# Designing a minibinder against PhoU

The target is PhoU, an accessory protein of phosphate-specific transport, from Alphaproteobacteria. The site lies across several of its helices and mixes charged and hydrophobic side chains.

Target sequence: MTQEHIVKKFDDELNRIKSEILEMGSLVKKQLQESTEALLSFNPQGMDVLIKTDRTINGMNKKINRHVELILTLRQPMALDLRQVWLATSIASELERLGDYAKSTAKKVKKLSDNSSGEKALNLLGDMSKIVIEMLGDVLKAFEKIDIEKASEIRVRDVEVDSLNKKILASVIQSIHEHPDDTETLMHLVLLARNYERAGDHIVNISRQIHQIATGEDLKASI

The starting binder has 64 residues and two helices: HSSGHRPTPEEIRAMLFYLLFVLDRQEAEVLANAAGLSDDEIDEILEEFEEEFTQRFMDFVKNN

All structures and binding outcomes here come from computation, and none has been measured. Each step makes an edit to the binder and compares the result with the running best.

## The second helix and its surroundings

Would Asp43 to His be considered an affinity-maturing change? No, it erodes predicted affinity. Asp43 forms salt bridges with the target's Lys103 and Lys107, and with His the binder cannot be placed reliably. A mostly neutral ring is probably a poor partner for those positive charges.

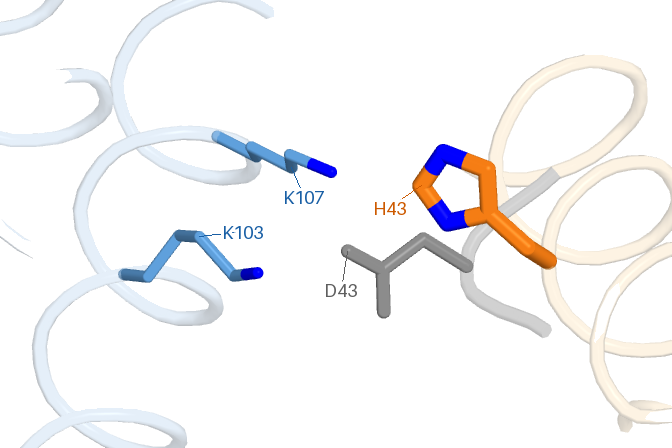
Asp43 to His, overlaid on the earlier pose near target Lys103 and Lys107, with the old side chain gray, the new one orange and target residues blue. Dashes in these pictures mark polar contacts in a single prediction; a bond that most other predictions lack is treated as absent in the text.

What does Asp39 to Lys do to the binder's affinity? It raises it in the model. Asp39 sits close to a like charge, the target's Glu96. Lys instead forms salt bridges with Glu96 and Asp100, and rests against and hydrogen-bonds to the target's Asn58. The binder's Asp40 also gains a bridge to target Lys103. Repulsion appears to have become attraction, and this design is now the running best.

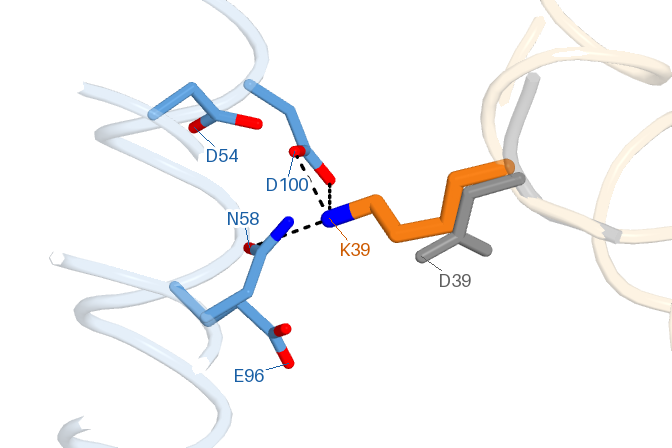
Asp39 to Lys, with target Asp54, Asn58, Glu96 and Asp100.

Compared with the running best, does Leu31 to Arg improve binding? No, predicted binding declines sharply. Leu31, on the first helix, has no steady contact with the target, yet the Arg variant has no dependable docking position. The contacts do not explain this.

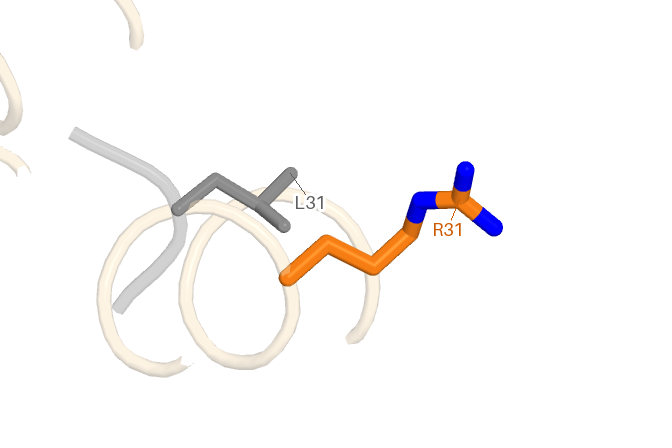
Leu31 to Arg, with no target residue close enough to draw.

Would Asp43 to Leu mature affinity? No, it severely erodes computed affinity. Leu offers no charge to the target's Lys103 and Lys107, and the model finds no convincing complex. As with His, losing the carboxylate is the likely cause.

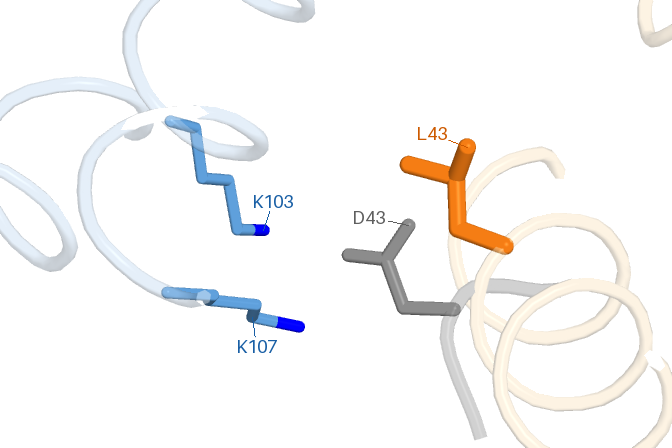
Asp43 to Leu, with target Lys103 and Lys107.

## Across the face of both helices

What does Leu23 to Ala do to affinity? It lowers it greatly in the prediction. Leu23 lies against the target's Leu191, and its backbone hydrogen-bonds to Arg194. With Ala the binding mode becomes uncertain. Since Ala keeps the backbone groups, the missing hydrophobic bulk seems responsible.

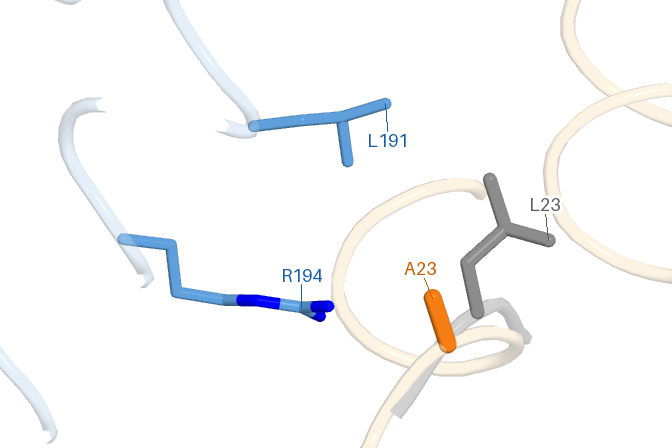
Leu23 to Ala, with target Leu191 and Arg194.

Does the Lys39 to Tyr version bind better than the running best? No, modelled binding declines. Tyr gives up the contacts with the target's Asn58, Glu96 and Asp100 and only grazes Arg97, while the binder's Asp40 loses its bridge to Lys103. This suggests that the pocket favors a positive charge, beyond simply being rid of Asp.

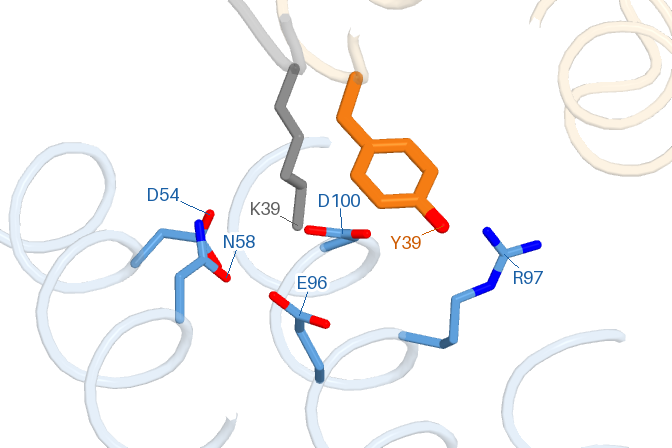
Lys39 to Tyr, with target Asn58, Glu96, Arg97 and Asp100.

Would Met58 to Lys count as affinity maturation? No, predicted affinity falls steeply. Met58 rests on the target's Thr183 and Glu184. Lys might look like a partner for that glutamate, but it yields no trustworthy pose. The contact may depend on covering the nonpolar parts of those residues.

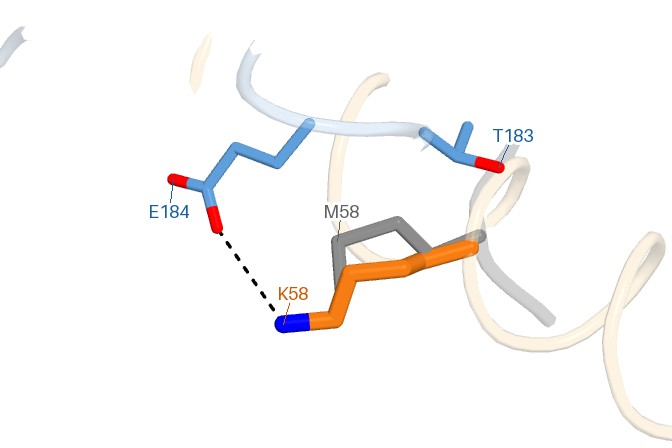
Met58 to Lys, with target Thr183 and Glu184.

What does Asp24 to Gln do to affinity? It lowers the computed affinity by a wide margin. Asp24 forms a salt bridge with the target's Arg198, and the Gln variant cannot be positioned with confidence. An amide can hydrogen-bond, but apparently cannot stand in for the charge.

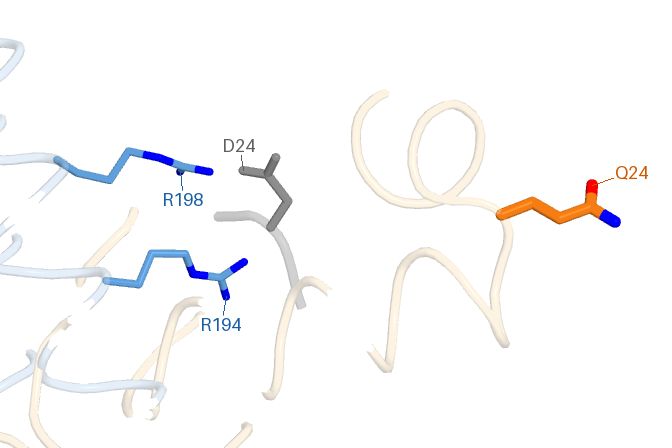
Asp24 to Gln, overlaid on the earlier pose near target Arg194 and Arg198.

Compared with the running best, does Ile12 to Leu improve binding? No, binding is predicted to decline. Ile12 nestles against the target's Ile173, Ile176 and His177, whereas Leu leaves the docking in doubt. The two are equally large and similarly hydrophobic, so the position of the branch probably matters.

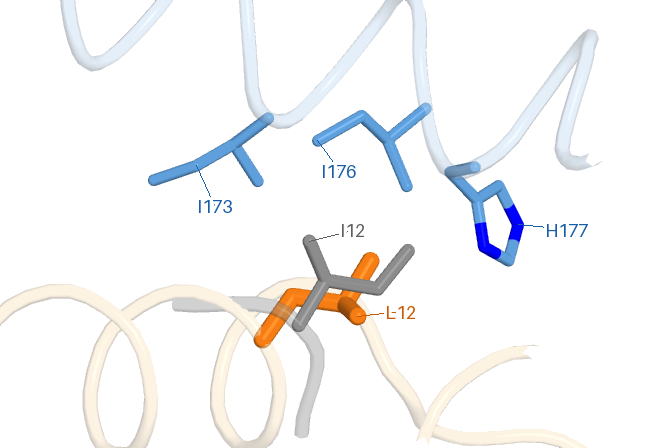
Ile12 to Leu, with target Ile173, Ile176 and His177.

Would Val61 to Gln be an affinity-maturing change? No, it badly erodes modelled affinity. Val61 touches the target's Ile176 and Pro180, and with Gln no reliable complex emerges. A longer, polar side chain is likely ill suited to these nonpolar neighbors.

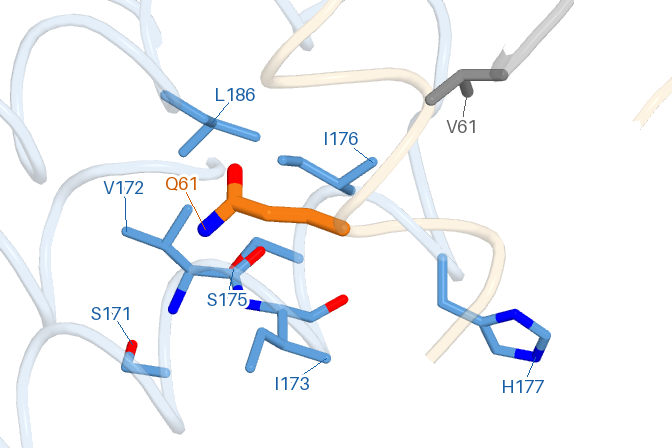
Val61 to Gln, overlaid on the earlier pose near target residues including Ile173, Ile176 and His177.

What does Leu23 to Lys do to affinity? It causes a large predicted drop. Leu23 meets the target's Leu191 and Arg194, while the Lys variant has no settled placement. Lys has the length that Ala lacks, but would bring a positive charge near the arginine. Both results point to a need for a sizeable hydrophobic residue.

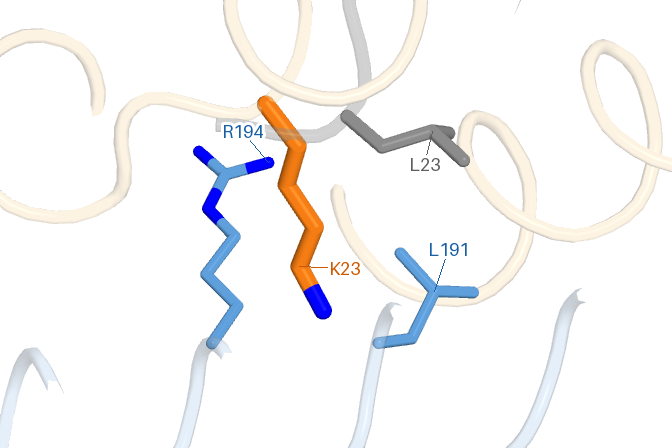
Leu23 to Lys, with target Leu191 and Arg194.

Does Leu16 to Thr bind better than the running best? No, computed binding declines steeply. Leu16 leans on the target's Leu169, and Thr leaves the model unsure where the binder sits. Being shorter and more polar, Thr probably fills this oily region poorly.

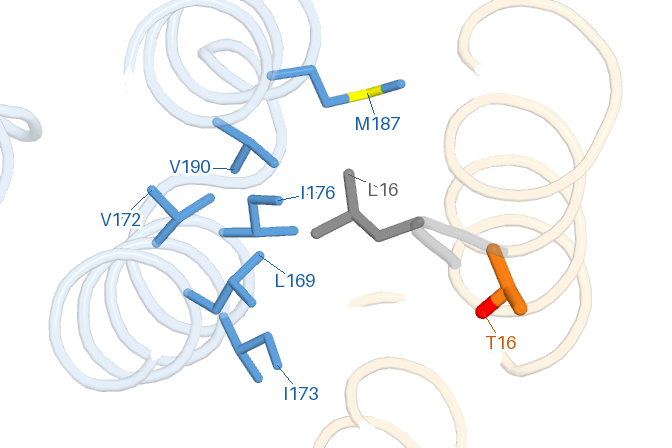
Leu16 to Thr, with target residues including Leu169, Ile173, Met187 and Val190.

## Around the target's Glu184

Would Met58 to Val mature affinity? No, predicted affinity stays about flat. Val keeps the contacts with the target's Thr183 and Glu184. Elsewhere, the binder's Glu51 gains a bridge to Lys111, while its Leu23, Asp40 and Glu50 each lose an interaction. Given the Lys result, nonpolar character seems to matter more here than length. The running best keeps Met.

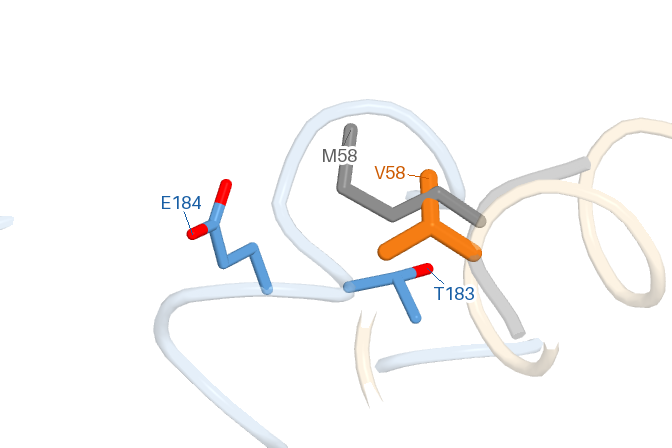
Met58 to Val, with target Thr183 and Glu184.

What does Thr54 to Ile do to affinity? It raises it substantially in the model. Thr54 touches the target's Glu184 and Met187, and Ile keeps both while also reaching His188 and Leu191. Trading a hydroxyl for more hydrocarbon plausibly fills this patch better. The first helix adjusts too: Leu16 exchanges target Leu169 for Ile173 and Met187, and Leu23 settles against Arg194 as Leu20 lets go of it. This design, carrying Lys39 and Ile54, becomes the running best.

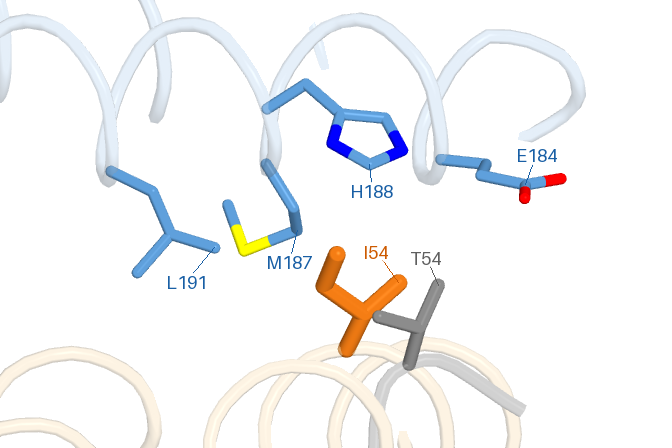
Thr54 to Ile, with target Glu184, Met187, His188 and Leu191.

## The charged side and the N-terminal loop

With Ile54 present, does Leu31 to Arg improve on the running best? No, predicted binding again declines sharply. Leu31 now brushes the target's Arg97, while Arg makes no lasting contact and the binder shifts. Its Pro7 and Pro9 leave target His177, Glu11 and Ala14 replace Ile12 against Ile173, and Met15 meets Leu169. Leu31 may help hold the binder's own helices in register, though the contacts cannot establish that.

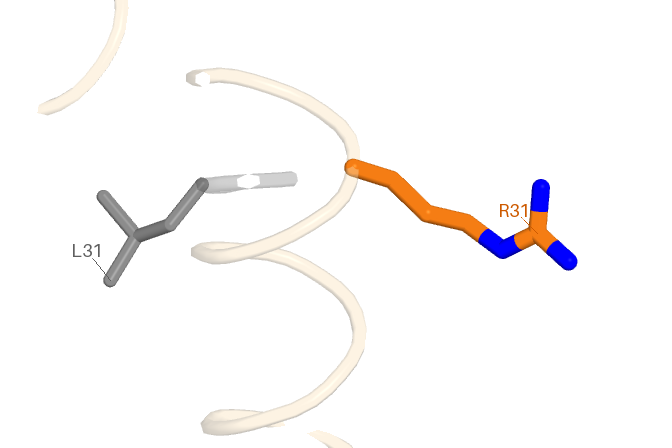
Leu31 to Arg, with the old binder overlaid on the new pose and no target residue close enough to draw.

Would Asp43 to Lys be considered affinity-maturing? No, it heavily erodes computed affinity. In the running best, Asp43 pairs with the target's Lys103. Reversing the charge would set lysine against lysine, and no credible pose results. Together with His and Leu, this suggests that the position needs an acid.

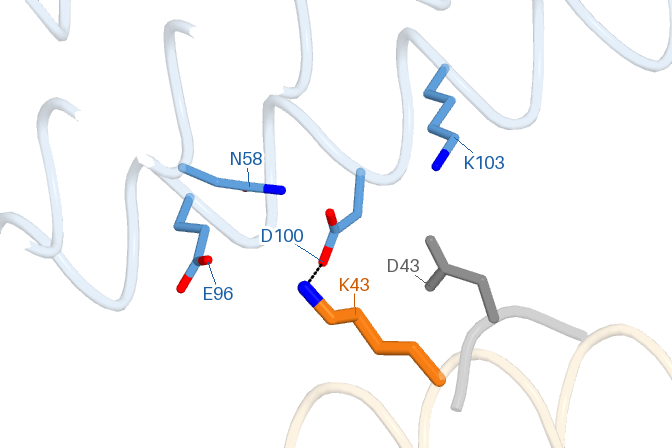
Asp43 to Lys, with target Asn58, Glu96, Asp100 and Lys103.

What does Thr8 to Ser do to affinity? Nothing meaningful, as predicted affinity holds steady. Both residues only skim the target's His177 from the binder's N-terminal loop, so the methyl group appears to add little. Thr8 stays.

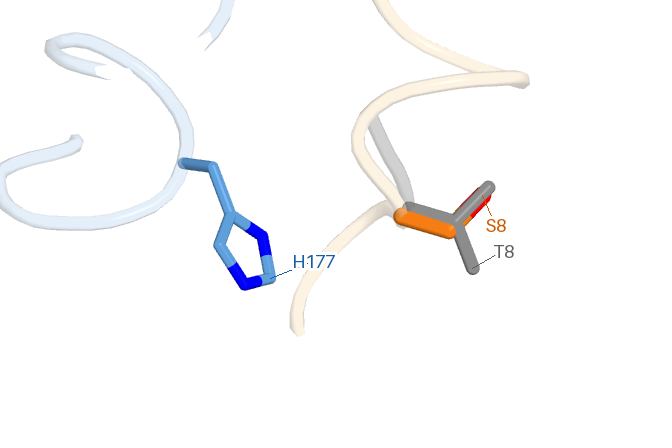
Thr8 to Ser, with target His177.

## What the target asks of a binder

The best design overall carries Asp39 to Lys and Thr54 to Ile. It is predicted to bind far better than the start, with a confidently modelled interface.

Final sequence: HSSGHRPTPEEIRAMLFYLLFVLDRQEAEVLANAAGLSKDEIDEILEEFEEEFIQRFMDFVKNN

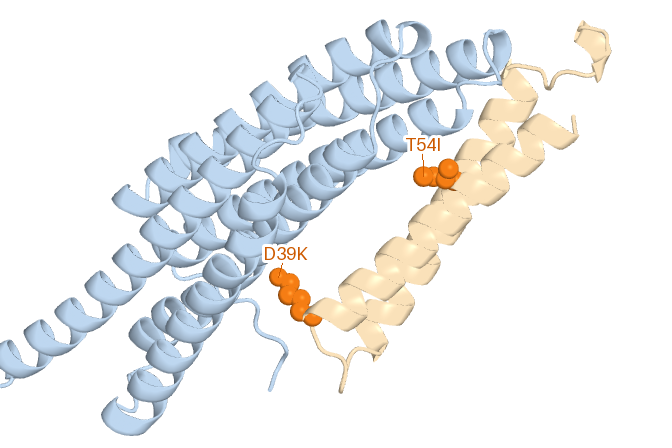
The final complex, with the target pale blue, the binder pale orange and the side chains that differ from the start as orange spheres.

The predictions favor a well-fitted hydrophobic face over the target's Ile173, Ile176, Met187 and Leu191. On the binder, that means Ile at 12 and 54, Leu at 16 and 23, Val at 61 and a nonpolar residue such as Met or Val at 58. Phe53 and Phe57 join this face, though neither was varied.

Beside it, they favor charges matched to their neighbors. The binder's Lys39 suits the target's Asp54, Glu96 and Asp100, its Asp43 suits Lys103, and its Asp24 suits Arg194 and Arg198.

They disfavor removing or reversing those charges, putting polar residues into the hydrophobic face, shrinking Leu23 or changing the branching of Ile12. They also favor Leu over Arg at 31, even though that position hardly meets the target.